# Side-chain replacements in an antibody Fv against a Fusobacterium transcriptional regulator

The binder covers a largely helical surface of its target, a transcriptional regulator from Fusobacterium, where hydrophobic side chains lie among charged ones beside a loop near the C-terminus. All structures and binding effects here are computed rather than measured, and may be mistaken.

Target sequence: MEQIILKNQTSILTAEEVASICKVKIGKAYQIIRVLNKELEKKGFLTLRGRVNREYLLERLGLKESA

Starting Fv: VH: QVQLVQSGAEVKKPGASVKVSCKGSGYDIEIIKIHWVRQAPGQRLEWIGEILAMLDMTKYNQKFKGRVTLTVDISASTAYMELSSLRSEDTAVYYCARPDVEDSSTALGIWGQGTLVTVSS VL: DVVMTQSPLSLPVTPGEPASISCRSSQSLVDSNGNTRLNWYLQKPGQSPQLLIYGASNRASGVPDRFSGSGSGTDFTLKISRVEAEDVGVYYCMQDFQKPRTFGQGTKVEIK

Predicted starting complex, target first:
């Protein structure tokens, strides 16, 4: 169970996960996702509404996850 | 066209403070980190710190801890770097810079023209 | 802090000939995603730094293809296949692997 949770830290984040990682309210999290996905689309990546690539979020905002 | 335009040269005495401005155009300043880098005469470039207004996040090079403050006025699309307790070794050209996110989210692709700050008695 | 060491520090060149600049880091610049966090800049006389290469080997937009970057881990190279007069200036490597971001000493490229 815990290994599934740890292994299932996916490459794709929801708005709720973004809000938690960034320590912002959900509305700001959706704004962040929208900005980042527009950037990714200009780079040729496919994106999903309301979701964003984890590695891109962390790199673009200069955030690190705890191990 | 994304641009960063900095305030003009400053001459200061030791112990004073300086506040350099960096006006952005062609993008929303809230959504991008603004970095500050300086270069003393004949020396290598030196990173001062970064600010991301969207998340109210700042990071400083520990070398400048307690003397540097980075802020952003979102409505004016302007970032500021204030350096206090100036010393002669703070004489340098100060640059603001940001990523060109079409290239890289981290590497600094867009630079202001630089602001010479001279500290002399 | 990550120490960045460039060689040579001065590189006189003849236009049309190749040039090569080395940069070494005091620790690996490969992040947890496998990306190499090494960038190259050119500062032409009297100008702001200009990004040439990011991620060790990717040319920034508008940078001529005579510039190439290579390397991984701690050893990196910037190559100019045929130096042009407009390429004079000081070249810096810079790491964005950890904070503070740090630069090499610079390599001054000049026409001999």
């Amino acid at each position: 169970m815990e290994q599934i949770i740890l292994k299932n830290q996916t490459s794709i984040l929801t708005a709720e996960e973004v809000a938690s990682i960034c320590k912002v309210k959900i509305g700001k999290a959706y704004q962040i996702i929208r900005v980042l996905n527009k950037e990714l689309e200009k780079k040729g990546f496919l994106t999903l509404r309301g979701r964003v690539n984890r590695e891109y979020l962390l790199e673009r905002l200069g955030l690190k996850e705890s191990a | 066209q994304v641009q960063l335009v900095q305030s003009g040269a400053e001459v200061k005495k030791p112990g004073a403070s300086v506040k350099v401005s960096c006006k952005g155009s062609g993008y929303d300043i809230e959504i991008i980190k603004i970095h500050w880098v300086r270069q003393a005469p004949g020396q290598r470039l030196e990173w001062i710190g970064e600010i991301l207004a969207m998340l109210d996040m700042t990071k400083y090079n520990q070398k400048f801890k307690g003397r540097v403050t980075l802020t952003v006025d979102i409505s004016a699309s302007t970032a500021y770097m204030e350096l206090s307790s100036l010393r002669s070794e703070d004489t340098a050209v100060y640059y603001c810079a940001r990523p060109d996110v079409e290239d890289s989210s981290t590497a600094l692709g867009i630079w202001g023209q630089g602001t010479l700050v001279t500290v002399s008695s | 802090d990550v120490v960045m060491t460039q060689s040579p520090l001065s590189l006189p060149v003849t236009p049309g000939e190749p040039a090569s600049i080395s940069c070494r880091s005091s620790q690996s610049l490969v992040d947890s995603n496998g990306n190499t966090r090494l960038n190259w800049y050119l500062q032409k006389p009297g100008q702001s730094p200009q990004l040439l290469i990011y991620g060790a080997s990717n040319r920034a937009s508008g940078v001529p293809d005579r510039f190439s970057g290579s390397g991984s881990g701690t050893d990196f190279t910037l190559k100019i296949s045929r130096v042009e007069a407009e390429d004079v200036g000081v070249y810096y490597c810079m790491q964005d692997f950890q904070k503070p971001r740090t630069f090499g000493q610079g390599t001054k490229v000049e026409i001999k």

Binder residues are labelled VH or VL and numbered sequentially along each chain. At the start, VH I31 rests on target V35, while VH L52, M54, L55 and M57 cover target Q31, I32, L61 and L63. CDR-H3 lies against target E39, E59 and R60. Salt bridges join VH E30 to target K28 and VL R37 to target E59.

Trial 1. Here two VH replacements are examined, I to M at position 31 and M to R at position 57. Predicted binding is essentially unaffected, and the starting design remains the current lead. In CDR-H1, methionine keeps the contact with target V35 and the backbone hydrogen bond to target R60. In CDR-H2, arginine still lies against target L63, perhaps because its long aliphatic stem can stand in for methionine.

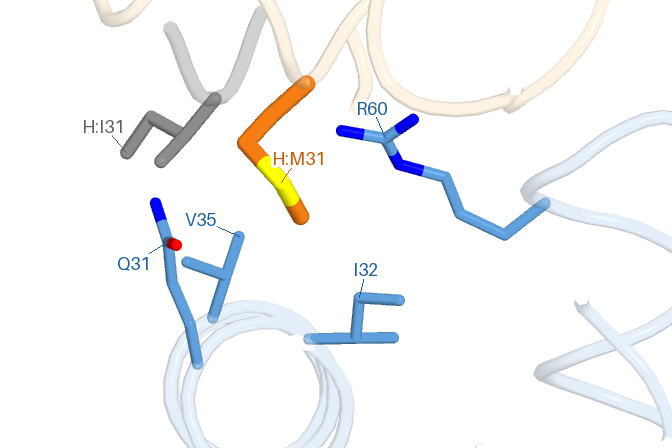
I to M at VH position 31 near target Q31, I32, V35 and R60, with the old side chain gray, the new one orange and target residues blue. Here and below, any dashes link polar atoms that lie close in one sampled model; the text goes by what most predictions agree on, which may be fewer bonds.

Trial 2. Owing to K to I at VH position 33, the complex is predicted to strengthen, and this variant becomes the current lead. The CDR-H1 lysine only grazes target L61 and G62, whereas isoleucine packs against L61. A nonpolar group probably suits this leucine better than a charged one. Elsewhere, VH M57 reaches target G62, and target K64 forms a salt bridge with VL D31, although it also nears the positive VL R37.

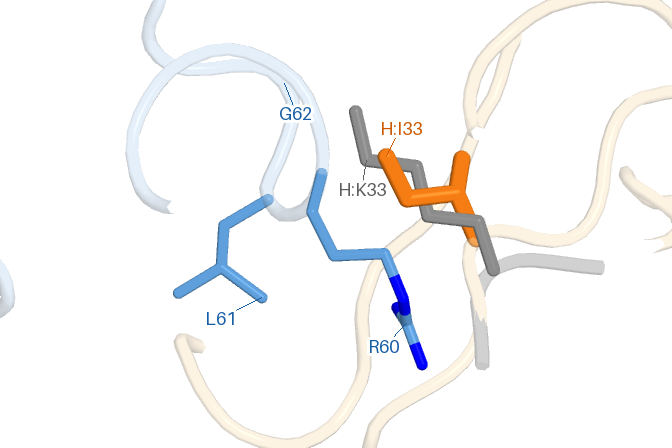
K to I at VH position 33, with target R60, L61 and G62.

Trial 3. For the variant with L to R at VH position 55 and E to T at VH position 102, we would expect weaker binding than the current lead's. The leucine sits against target C22, L61 and L63. Arginine keeps C22 and hydrogen-bonds to the target I21 backbone, but leaves both leucines and brings its charge near target K23. In CDR-H3, threonine gives up a salt bridge to target K42. Either replacement could account for the decline.

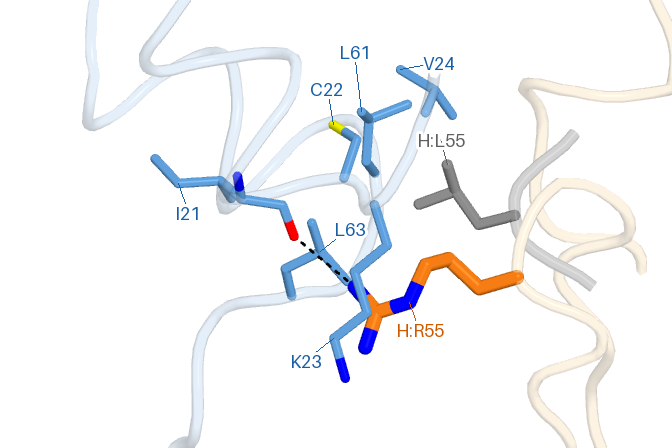
L to R at VH position 55, with target I21, C22, K23, L61 and L63.

Trial 4. Here L to F at VH position 52 is examined. Predicted binding is diminished by it. Both side chains touch target L61, but with phenylalanine, VH M54 and M57 lose their respective contacts with target K28 and G62, and VH S105 loses a hydrogen bond to target E59. The larger ring may unsettle the fit around CDR-H2.

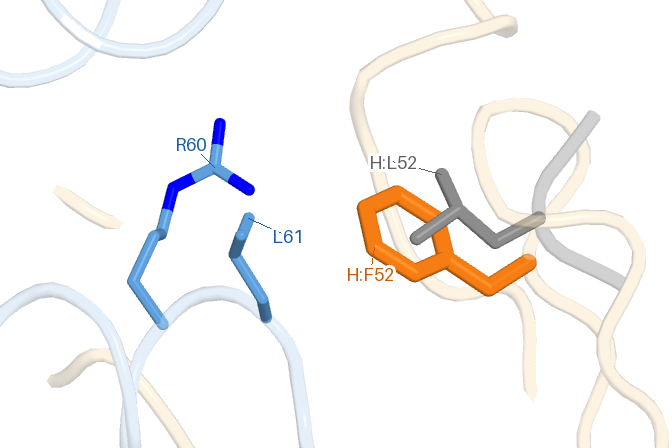
L to F at VH position 52, with target R60 and L61.

Trial 5. Owing to M to V at VH position 54 and S to P at VH position 105, the modelled complex strengthens, and both are carried forward. Valine covers target K28 and I32, as methionine does. Proline trades serine's hydrogen bond to target E59 for packing that extends from target R60 to Y56 and E59, and it may also stiffen CDR-H3. The contacts change more at proline, but neither replacement is tested alone.

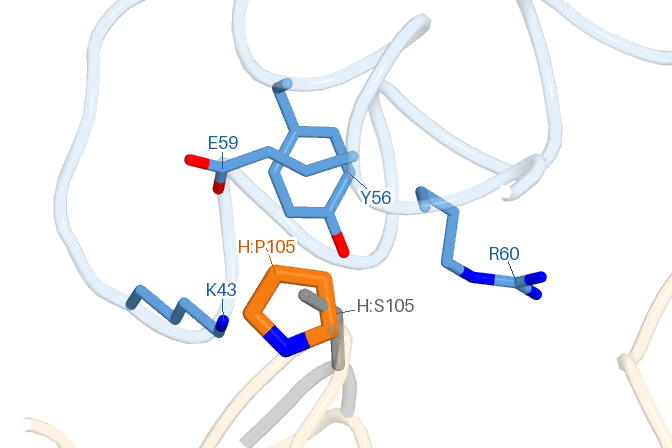
S to P at VH position 105, with target Y56, E59 and R60.

Trial 6. For the variant with V to M at VH position 54 and K to T at VL position 99, we would expect binding on par with the current lead, which is retained. Methionine meets the same target residues as valine, K28 and I32. In CDR-L3, lysine's hydrogen bond to the target G62 backbone gives way to threonine's bonds with target E65. The two replacements may each be neutral, or they may cancel.

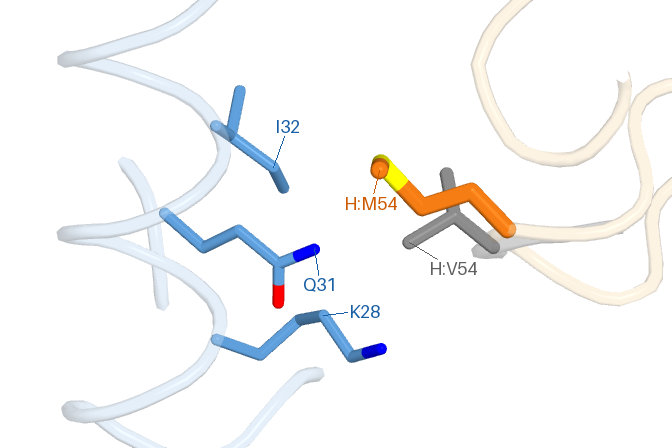
V to M at VH position 54, with target K28, Q31 and I32.

Trial 7. Here L to F at VH position 52 is examined again, now alongside VH V54 and P105. Predicted binding is greatly diminished. Leucine rests on target L61, but the phenylalanine variant cannot be placed reliably on the target, so there are no new contacts to interpret. Together with trial 4, this suggests little room for a ring.

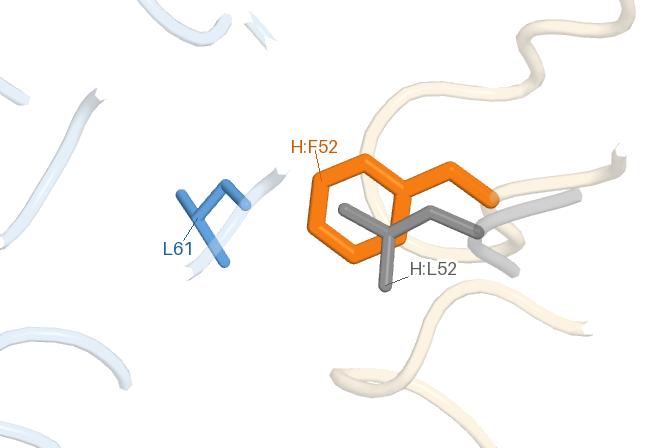
L to F at VH position 52, with target L61.

Trial 8. Owing to N to Y at VL position 33, the complex is predicted to weaken sharply. Like asparagine, this CDR-L1 tyrosine lies against target E55, and it also reaches target K64, while VL K99 loses its hydrogen bond to target G62. The ring may be too bulky here, although these modest contact changes do not explain so large a decline.

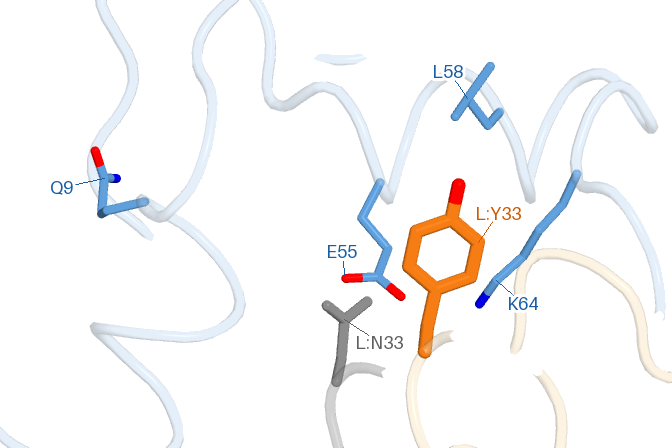
N to Y at VL position 33, with target E55, L58 and K64.

Trial 9. For the variant with T to Y at VH position 106, we would expect weaker binding than the current lead's. Either residue touches target E59 from CDR-H3, but with tyrosine the salt bridge between that glutamate and VL R37 disappears, as does the contact of VH M57 with target G62. A replacement can thus keep its own contact while apparently disturbing others.

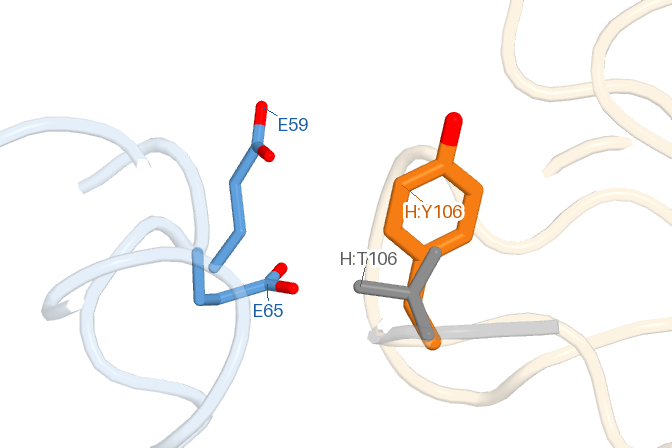
T to Y at VH position 106, with target E59 and E65.

Trial 10. Here I to Y at VH position 31 is examined with K to T at VL position 99. Predicted binding is enhanced, and both enter the current lead. Tyrosine preserves isoleucine's contacts with target V35 and R60, spreads onto target I32 and hydrogen-bonds to target Q31. Threonine again exchanges target G62 for E65, and VH M57 gains contact with target L63. Broader coverage of the helix by the ring plausibly helps, but the gain belongs to the pair.

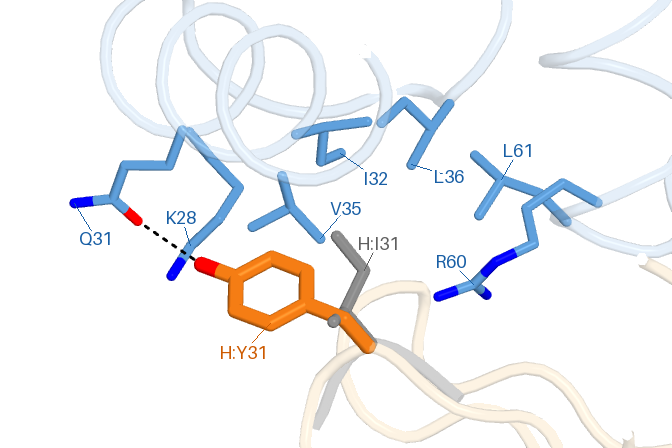
I to Y at VH position 31, with target Q31, I32, V35 and R60.

Trial 11. Owing to Y to M at VH position 31 and I to Q at VH position 32, the modelled complex weakens. Methionine retains the contacts with target I32, V35 and R60 but lacks the hydrogen bond to target Q31. VH position 32 only skims the target with either residue. The cost could come from losing the ring or from altered support within CDR-H1.

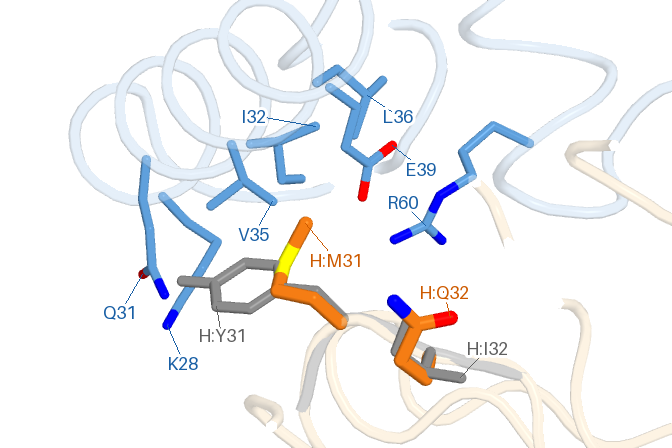
Y to M at VH position 31 and I to Q at VH position 32, with target Q31, I32, V35, E39 and R60.

Trial 12. For the variant with S to R at VL position 32, we would expect binding much like that of the current lead, which stays. Serine brushes target K64, and arginine is equally peripheral beside target E65. Salt bridges from VH K59 to target E65 and from VL D31 to target K64 are lost, suggesting that they contribute little.

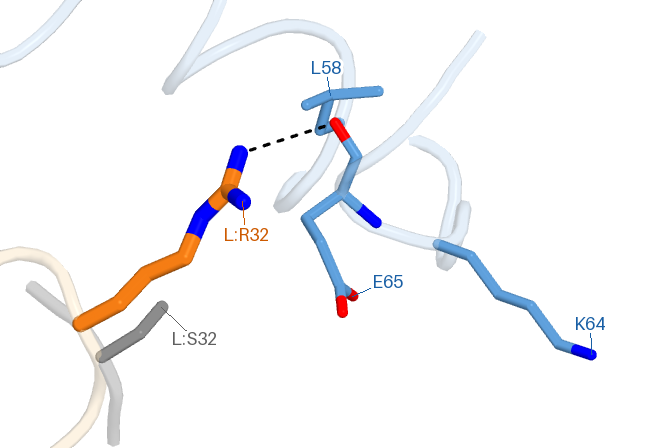
S to R at VL position 32, with target L58, K64 and E65.

Trial 13. Here L to Y at VH position 55 is examined with Q to L at VL position 98. Predicted binding is greatly diminished. Tyrosine keeps target C22 and L61 but loses L63, and the VL leucine gives up glutamine's faint contact with target E65 and S66. The Fv shifts, shedding contacts along the target's C-terminal loop. A ring may fit poorly at VH position 55, though the VL replacement could share responsibility.

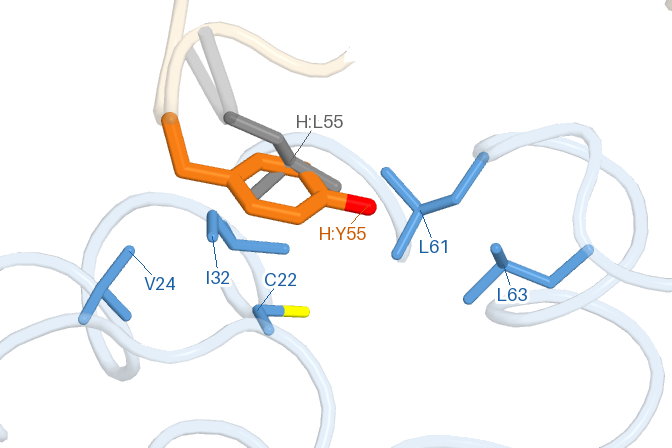
L to Y at VH position 55, with target C22, L61 and L63.

Trial 14. Owing to V to Q at VH position 101 and F to L at VL position 97, the complex is predicted to weaken sharply. Glutamine reproduces valine's packing against target E39 and R60 and its backbone hydrogen bond to target K43. In CDR-L3, leucine loses phenylalanine's contact with target S66, and some polar links to target E55 and E65 vanish elsewhere. The contacts do not reveal which replacement costs more.

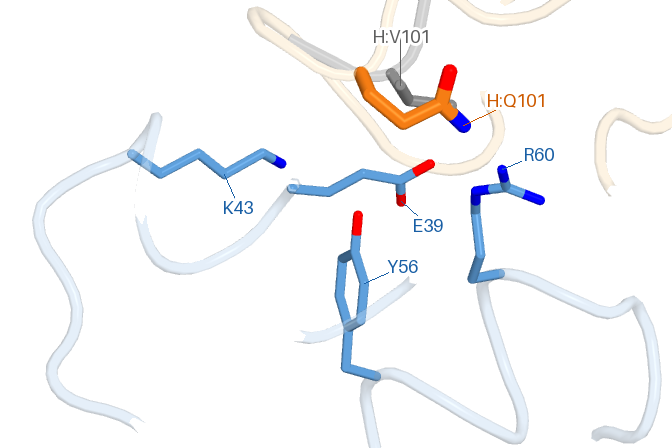
V to Q at VH position 101, with target E39, K43 and R60.

Trial 15. For the variant with P to Y at VH position 105, we would expect weaker binding than the current lead's. Tyrosine keeps target Y56, E59 and R60 and adds K43. However, VH Y31 loses its hydrogen bond to target Q31, VH M57 leaves target G62, and VH V101 leaves target E39. The compact proline probably lets the surrounding loops sit better.

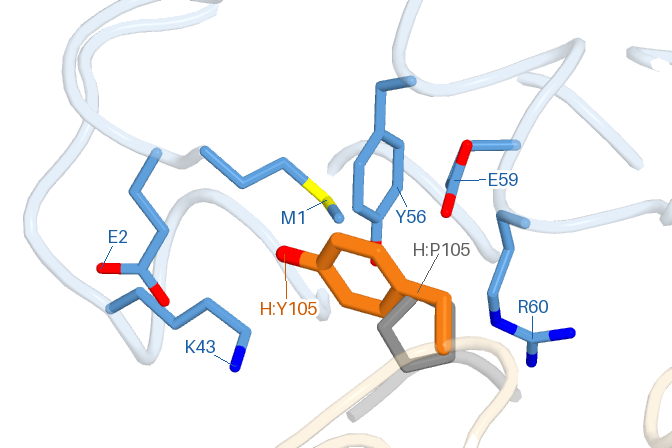
P to Y at VH position 105, with target K43, Y56, E59 and R60.

Trial 16. Here Y to F at VH position 31 is examined. Predicted binding is essentially unaffected, so tyrosine stays. Phenylalanine covers target Q31, I32 and V35 and keeps the backbone bond to target R60. The hydrogen bond to target Q31 is lost, along with links from VH K59 and VL T99 to target E65. The ring therefore seems to matter more than its hydroxyl.

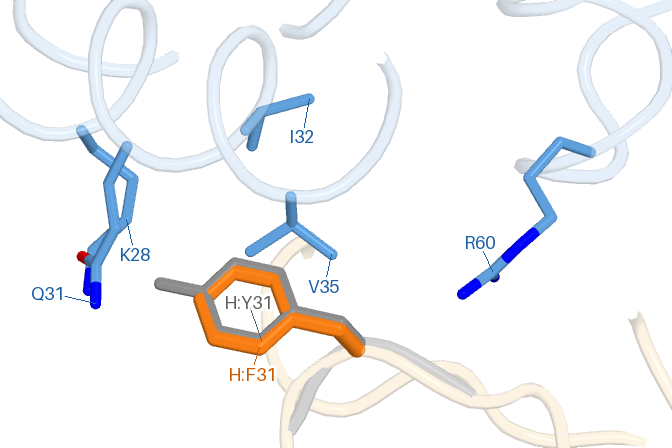
Y to F at VH position 31, with target Q31, I32, V35 and R60.

Trial 17. With D to G at VL position 31 and N to S at VL position 33, the complex is predicted to hold much as before, and the current lead is kept. Glycine loses the salt bridge to target K64 but also removes a negative charge near target E59, effects that may offset each other. Serine still touches target E55, without asparagine's hydrogen bond.

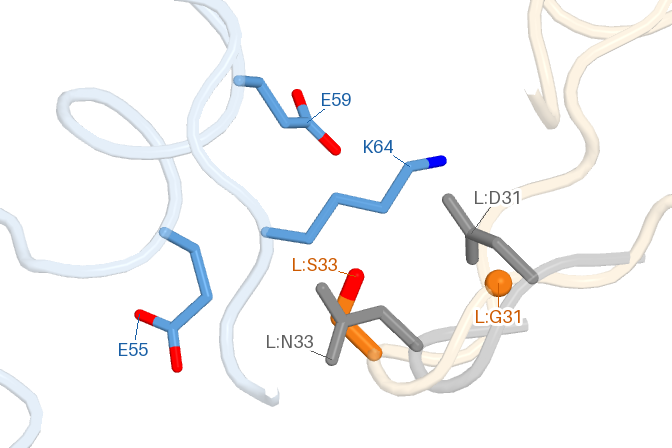
D to G at VL position 31 and N to S at VL position 33, with target E55, E59 and K64.

The best design overall is that of trial 10, which carries VH Y31, I33, V54 and P105 with VL T99. Its interface is modelled with confidence, and it is predicted to bind far better than the start.

Final Fv: VH: QVQLVQSGAEVKKPGASVKVSCKGSGYDIEYIIIHWVRQAPGQRLEWIGEILAVLDMTKYNQKFKGRVTLTVDISASTAYMELSSLRSEDTAVYYCARPDVEDSPTALGIWGQGTLVTVSS VL: DVVMTQSPLSLPVTPGEPASISCRSSQSLVDSNGNTRLNWYLQKPGQSPQLLIYGASNRASGVPDRFSGSGSGTDFTLKISRVEAEDVGVYYCMQDFQTPRTFGQGTKVEIK

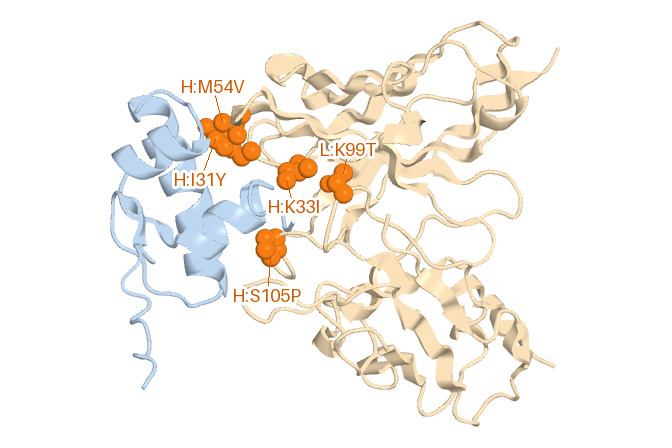
The whole final complex, with the target pale blue, the binder pale orange and side chains that differ from the start as orange spheres.

Against this target, the predictions favor aliphatic side chains around target L61: isoleucine at VH position 33 and leucine at VH positions 52 and 55. They also favor designs with an aromatic ring at VH position 31, over target I32 and V35, and compact residues at VH positions 105 and 106, beside target E59. VH V101 and VL F97 are best kept, although they are tested only together. The salt bridges to target K28, K42 and E59 remain in the best design, while those to target K64 and E65 appear dispensable.

The main thing the predictions disfavor is misplaced bulk. Aromatic replacements fare worse at VH positions 52, 105 and 106 and at VL position 33, as do paired replacements that put arginine or tyrosine at VH position 55.